The target is a GOLD domain-containing protein from Nematocera, and the sequence used here may be just one domain of it. The binding site spans a group of its strands, the neighbouring loops and a helical stretch near its C-terminus.

Target sequence: MFRLAPNTQKCLRDEMQGNQIVAGEYEITNAPGQKIDYVVRDTKGHILAQKEDISKGKFSFTSEVYDTFEICFISQVPPSYRGIEQEVALDVKKGIETKSYEGVSQIFVDF

The starting binder is a helical miniprotein of 94 residues: SNERLIIKYMEELDELFQKLSKLVKGEDKKLVRKLRENIFIILQFGLSGDDADEEVKEVKRLMREFFRRFENSKNPEIRRLAREIKKTGKSIPQ

Structure prediction before any mutation:
Amino acid sequence: MFRLAPNTQKCLRDEMQGNQIVAGEYEITNAPGQKIDYVVRDTKGHILAQKEDISKGKFSFTSEVYDTFEICFISQVPPSYRGIEQEVALDVKKGIETKSYEGVSQIFVDF
Amino acid sequence: SNERLIIKYMEELDELFQKLSKLVKGEDKKLVRKLRENIFIILQFGLSGDDADEEVKEVKRLMREFFRRFENSKNPEIRRLAREIKKTGKSIPQ
């Protein structure tokens, strides 16, 4: 969890192995009149994931090769508005680290 | 429920998806990767949030298409892997 000041951005960096799935879950303090976007890029400039005006959600991506990725959260506040600081909760998983086993078995029940 | 057994099956399932992904190309490969990614999200974070219904629909849509394409593939190794994926997934304890 970290705080993000109005009209600033914060980036977090990590590594990924080839053919490894990286997944993240985020939750943002609601602040009417302003928004937060996220973007994930590799070292080659490719966008691996992105979404505008987020509140609570998840993302995932895979790379064929070892690389480093950067997740940036970007606060966007209109010029006429001072804005407020927002809290960002982010959880990133690589490999099998699980909290929620019951959901997984559900998706196979009908097959 | 047995969390260690579930983790074991999920590791086996992920290895099967990786093997199958290496045998297919183009749109078939994209389908395999997308299904693998969506299952992984559910494993790690569960079905939560405002989008839970859409997550379930998308995973089931991908899984139906996956088995339609691969379960009876003329390629024996693709067929074997797809059938093993079904068997392994159904073995996951609830």
């Amino acid at each position: 969890m970290f705080r993000l000041a109005p009209n600033t951005q914060k980036c977090l960096r990590d590594e990924m192995q080839g053919n490894q799935i990286v997944a993240g879950e985020y939750e943002i303090t609601n602040a009417p009149g302003q928004k937060i976007d996220y973007v994930v890029r590799d070292t080659k400039g490719h966008i691996l994931a992105q979404k505008e005006d987020i509140s609570k959600g998840k993302f995932s991506f895979t790379s064929e090769v070892y690389d480093t990725f950067e997740i940036c959260f970007i606060s966007q506040v209109p010029p006429s508005y001072r804005g407020i600081e927002q809290e960002v909760a982010l959880d990133v998983k690589k490999g099998i680290e699980t909290k929620s086993y019951e959901g997984v078995s559900q998706i196979f029940v009908d097959f | 429920s047995n969390e260690r057994l579930i983790i074991k099956y999920m590791e086996e399932l992920d290895e099967l998806f990786q093997k199958l992904s290496k045998l297919v190309k183009g749109e078939d490969k994209k389908l395999v990767r997308k299904l693998r990614e969506n299952i992984f999200i559910i494993l790690q974070f569960g079905l939560s949030g405002d989008d839970a219904d859409e997550e379930v629909k998308e995973v089931k849509r991908l899984m139906r298409e996956f088995f339609r394409r691969f379960e009876n593939s003329k390629n024996p190794e693709i067929r074997r892997l797809a059938r093993e994926i079904k068997k392994t997934g159904k073995s996951i304890p609830q």

The binder's second helix lies across the target's strands and loops, from Ile21 to Ile96, while its third and fourth helices meet the target's tail, around Ile107 and Phe111. All structures here are computed, and every verdict on binding comes from a prediction of the interface, with nothing measured. Each round makes one or more substitutions in the template, the best design up to that point, and is judged against it.

Round 1. Under Asp14→Gly, the interface is predicted to become much weaker. Asp14, in the binder's first helix, only grazes target Ile21, and the variant cannot be placed reliably on the target. So slight a contact does not explain the loss, though glycine's flexibility may unsettle the helix. The starting design remains the template.

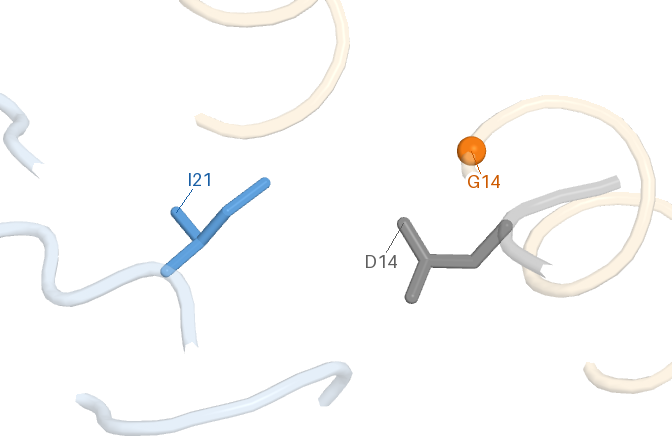
Asp14→Gly beside target Ile21, with the old side chain in gray, the new one in orange and target residues in blue. Only one of the repeated predictions is pictured each time, with dashes for its possible hydrogen bonds; the description keeps to bonds found in a majority of the models.

Round 2. The Glu11→Phe/Ile41→Gly/Leu43→Met/Pro93→Trp variant shows reduced predicted binding and is set aside. In the template, Glu11 rests on target Ile96, Ile41 on target Lys58 and Ser60, and Leu43 on target Ile96, Thr98 and Val104, while Pro93 brushes target Ser105. The variant has no dependable docked model. Removing the Ile41 side chain from mid-helix is a plausible cause, but no substitution can be singled out.

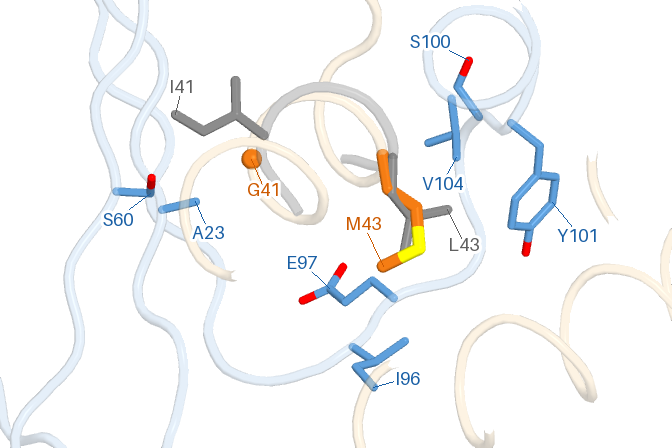
Leu43→Met and Ile41→Gly, with target residues including Ser60, Ile96 and Val104.

Round 3. All told, the Lys86→Gln variant is expected to bind about as well as the template, which stays. Lysine in the binder's fourth helix leans on target Phe111. Glutamine keeps that contact and adds a hydrogen bond to the same residue's backbone, but this exchange of charge for a bond brings no evident gain.

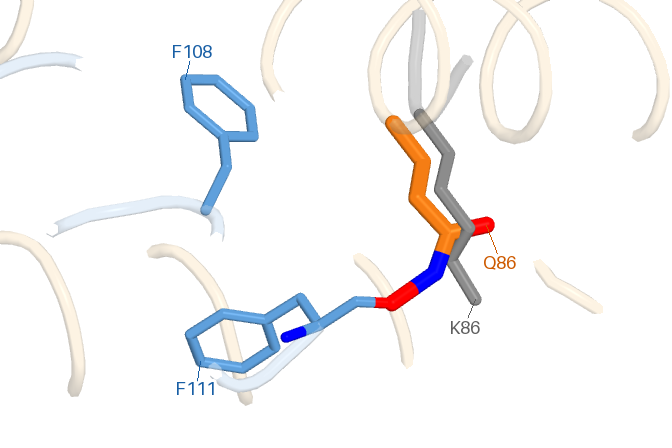
Lys86→Gln near target Phe108 and Phe111.

Round 4. Met63→Tyr leaves predicted binding essentially unchanged and is not adopted. The flexible methionine in the binder's third helix fits against target Ile107, Phe108 and Phe111, whereas the stiffer tyrosine holds only Phe111. This hydrophobic patch seems to tolerate a ring without rewarding it.

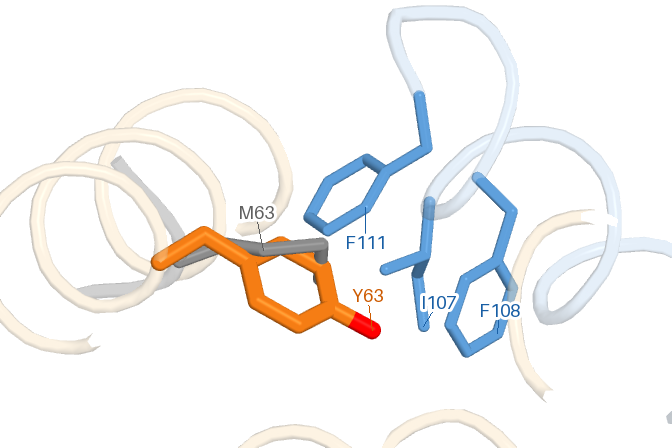
Met63→Tyr with target Ile107, Phe108 and Phe111.

Round 5. The Gln44→Leu variant brings no predicted gain and no loss, so the template stands. From the second helix, glutamine lies against target Lys93 and hydrogen-bonds to the backbone of target Gly95 and Glu97. Leucine cannot make those side-chain bonds, but it touches Lys93 and Glu97 and bonds to Lys93 through its own backbone. The two arrangements appear roughly equivalent.

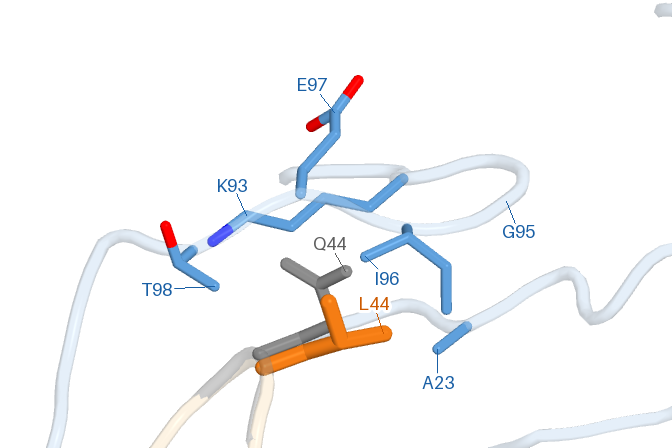
Gln44→Leu among target residues including Lys93, Gly95 and Glu97.

Round 6. Under Leu47→Tyr, the modelled interface becomes neither stronger nor weaker, and leucine stays. Leu47, late in the second helix, sits against target Gly103. The larger tyrosine only skims that residue, and binder Gly46 loses its backbone hydrogen bond to target Lys58. Extra bulk apparently finds nothing useful to fill.

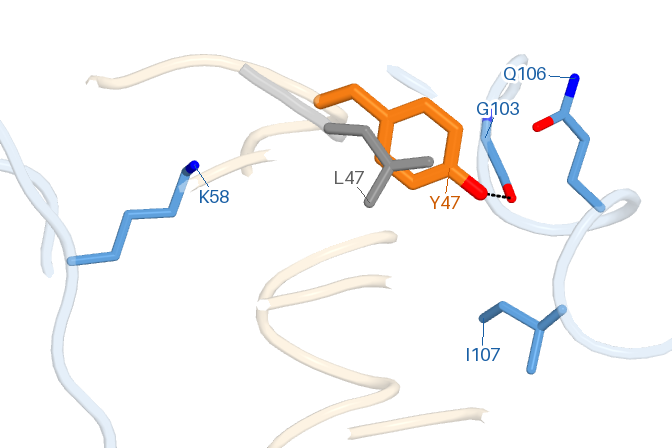
Leu47→Tyr near target Lys58, Gly103, Gln106 and Ile107.

Round 7. The Glu55→Asp variant shows about the same predicted binding and is not taken forward. Both acids reach from the third helix to form a salt bridge with target Lys58, which suggests that the pairing can accommodate a shorter side chain.

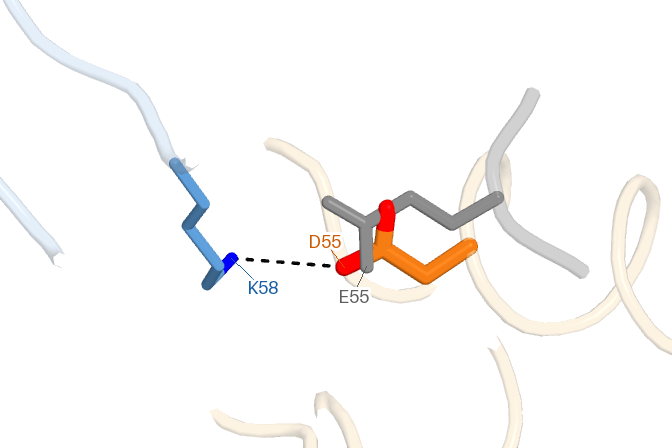
Glu55→Asp with target Lys58.

Round 8. All told, the Leu43→Phe variant is computed to bind no differently, so the template is unchanged. Leucine in the second helix nestles against target Ile96, Thr98 and Val104. Phenylalanine keeps Ile96 and Val104 and trades Thr98 for Tyr101. This largely nonpolar surface seems to accept either hydrophobic shape.

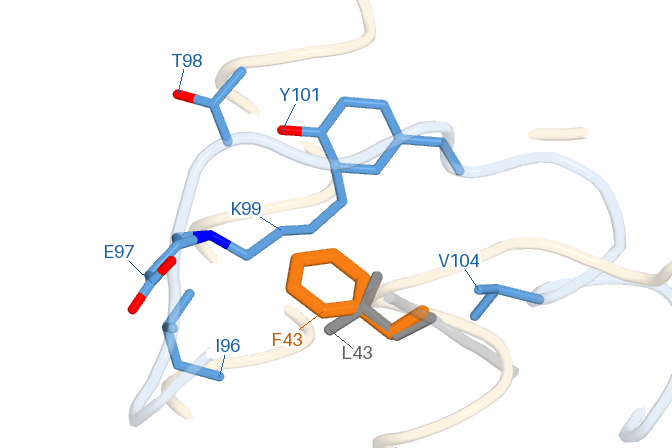
Leu43→Phe with target residues including Ile96, Thr98, Tyr101 and Val104.

Round 9. Glu3→Val/Arg36→Tyr/Phe45→Gln/Gln94→His greatly weakens predicted binding and is discarded. In the template, Glu3 touches target Tyr101, Arg36 bonds to the backbone of target Asn19, and Gln94 just reaches target Ser105. Phe45 spreads over the target's strands at Ala23, Gly24, Glu25, Lys58, Asp91 and Lys93. No trustworthy complex emerges for the variant. Losing that broad aromatic cover could be costly, as could losing the arginine, but the round cannot separate them.

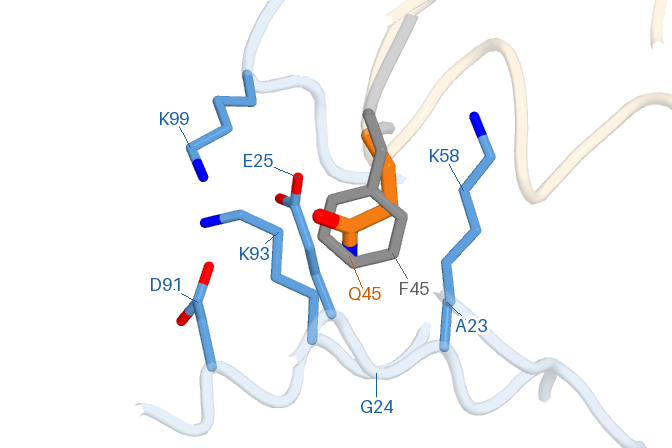
Phe45→Gln over target residues including Ala23, Gly24, Glu25 and Lys93.

Round 10. The Gln18→Ile variant is a keeper, predicted to bind better. Glutamine in the first helix hardly reaches target Asn19, while isoleucine settles against it. The branched, nonpolar side chain probably gives a snugger fit at this edge of the site. This variant becomes the template.

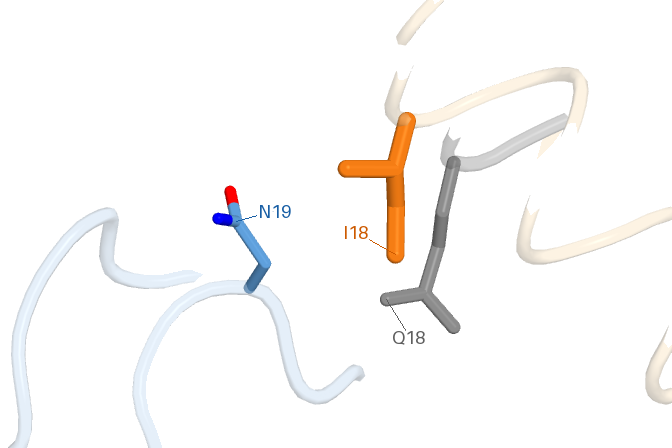
Gln18→Ile beside target Asn19.

Round 11. Under Leu47→Gly, the interface is predicted to become stronger. Glycine gives up leucine's contact with target Gly103, and binder Gly46 and Ser48 lose their hydrogen bonds to target Lys58, while binder Phe40 gains a contact with target Lys93. The contacts alone do not explain the gain. Since tyrosine here made no difference, glycine's backbone freedom may let the end of the helix settle in a way neither larger residue allows. Gly47 joins Ile18 in the template.

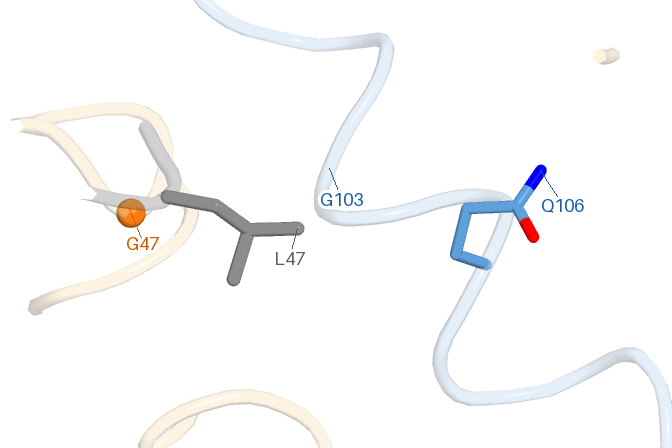
Leu47→Gly near target Gly103 and Gln106.

Round 12. The Arg36→Met variant shows sharply reduced predicted binding, and arginine is retained. Arg36, in the second helix, lies along target Ile21 and hydrogen-bonds to the backbone of target Asn19. Methionine preserves the nonpolar contact but cannot donate that bond. Nearby, binder Glu37 shifts its hydrogen bond from target Ser60 to Thr62. Arginine's polar tip likely anchors this end of the interface.

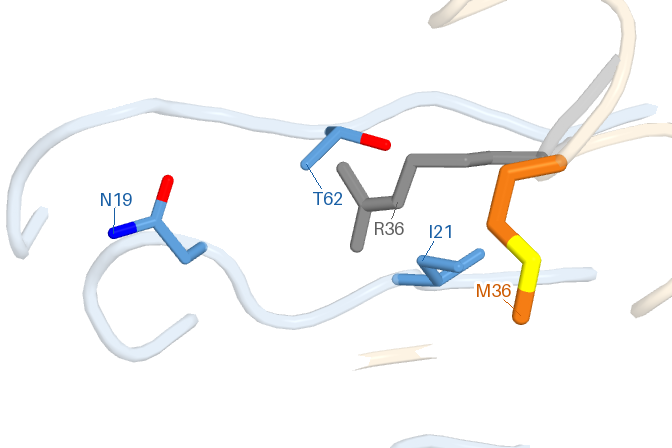
Arg36→Met with target Asn19, Ile21 and Thr62.

Round 13. All told, the Asp14→Gly/Arg36→Gln/Gly49→Leu/Lys86→Leu variant is expected to bind more weakly and is dropped. Gln36 loses the bond to target Asn19 and scarcely meets target Ile21. Gly14 and Leu86 shed their predecessors' faint contacts, and loop position 49 stays clear of the target. Binder Ile18 also loses its hold on Asn19. The result agrees with the earlier single substitutions at 14 and 36, although the blame cannot be divided.

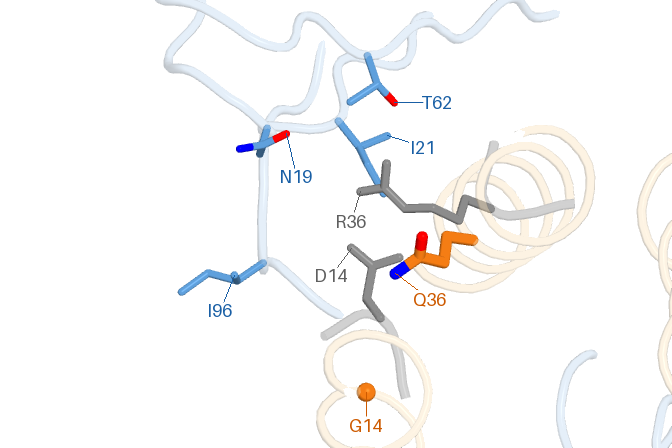
Arg36→Gln and Asp14→Gly with target Asn19, Ile21, Thr62 and Ile96.

Round 14. Glu3→Gln/Met10→Gln/Phe40→Tyr/Lys60→Ala weakens predicted binding by a wide margin, so the template holds. The variant's position on the target is too uncertain to read. The template's Glu3 and Lys60 form salt bridges with target Lys99 and Asp110, respectively. Its Met10 covers target Ile96 and Val104, and its Phe40 sits among target Ile21, Ala23 and the Lys93 to Ile96 stretch. Removing charge pairs and putting polar groups into nonpolar contacts could each contribute.

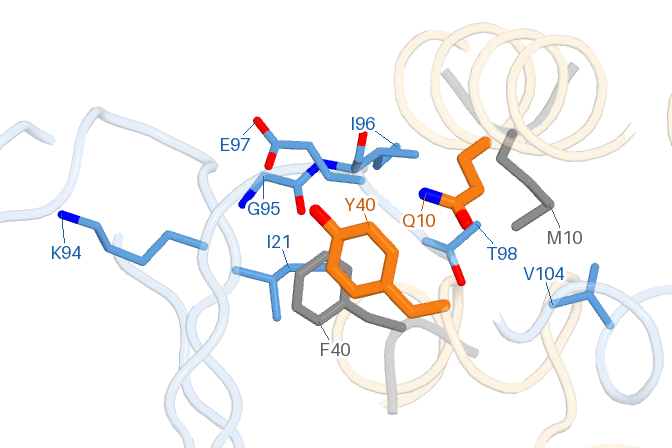
Phe40→Tyr and Met10→Gln laid onto the template's pose, with target residues including Ile21, Ile96 and Val104.

Round 15. The Glu11→Lys/Leu13→Thr/Asp50→Ser/Ala52→Val variant is one to keep, with better predicted binding. In the first helix, Lys11 maintains the contact with target Ile96, while the smaller Thr13 draws back from target Phe108. In the loop after the second helix, Ser50 hydrogen-bonds to target Glu25, where aspartate made no lasting contact, and Val52 lightly meets target Lys58 and Tyr101. Replacing an acid with a hydrogen-bond donor near a glutamate makes chemical sense, but the credit belongs to the set. All four enter the template.

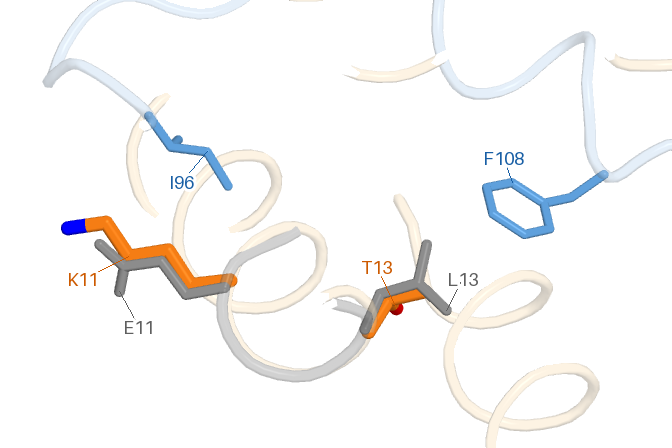
Glu11→Lys and Leu13→Thr with target Ile96 and Phe108.

Round 16. Under Ser48→Lys, the predicted interface stays about as strong as before, and serine remains. In this template Ser48, at the end of the second helix, has no stable contact with the target. Lysine forms a salt bridge with target Asp91 but also approaches the positive charge of target Lys93, so attraction and repulsion may cancel.

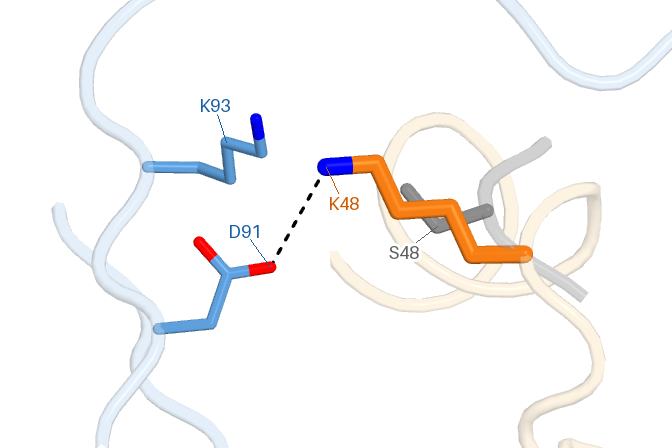
Ser48→Lys with target Asp91 and Lys93.

Round 17. The Arg83→Lys variant shows no real change in computed binding and is left behind. Neither side chain on the fourth helix engages the target, and both are positive, so little difference would be expected.

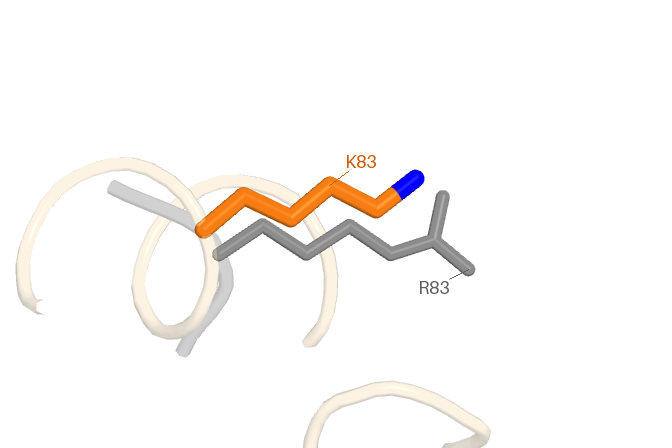
Arg83→Lys, with no target residue close enough to be drawn.

The best design overall is the template from round 15, which carries Glu11→Lys/Leu13→Thr/Gln18→Ile/Leu47→Gly/Asp50→Ser/Ala52→Val. It is predicted to bind far better than the starting design, and its interface is modelled with confidence.

Final sequence: SNERLIIKYMKETDELFIKLSKLVKGEDKKLVRKLRENIFIILQFGGSGSDVDEEVKEVKRLMREFFRRFENSKNPEIRRLAREIKKTGKSIPQ

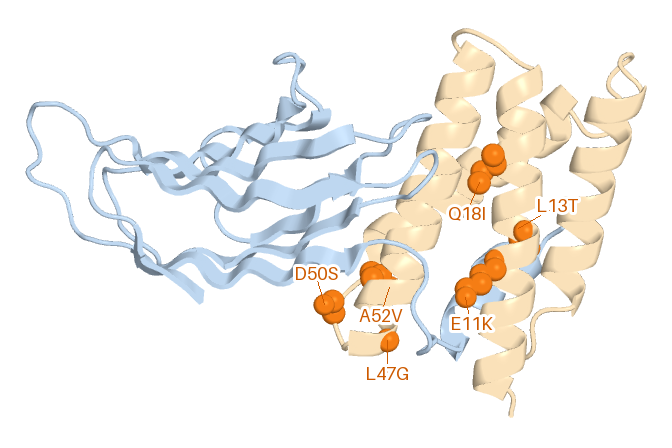
The whole final complex, with the target in pale blue, the binder in pale orange and side chains that differ from the start as orange spheres.

For this target, the predictions favor a binder whose second helix carries the centre of the interface. Binder Phe40 and Phe45 cover the target's strands and adjoining loops, and Ile41 rests on target Lys58. Each was replaced only alongside other substitutions, so the case for keeping them rests largely on their contacts. Binder position 43 suits leucine or phenylalanine against target Ile96 and Val104, while Met10, Met63 and Phe67 supply nonpolar cover for the target's Val104, Phe108 and Phe111.

The clearest polar preference is binder Arg36, bonded to the backbone of target Asn19, with Asp14 also worth preserving. Either acid serves at binder position 55 opposite target Lys58. At the edges, the predictions favor isoleucine at binder position 18, glycine at 47 and, as part of a group, serine at 50 facing target Glu25.

They argue against glycine at binder position 14 and methionine at 36, and they counsel caution with polar replacements in the hydrophobic centre. Larger rings at binder positions 43, 47 and 63 bring no predicted benefit, and neither does a lysine at 48, whose salt bridge comes with a like charge next door.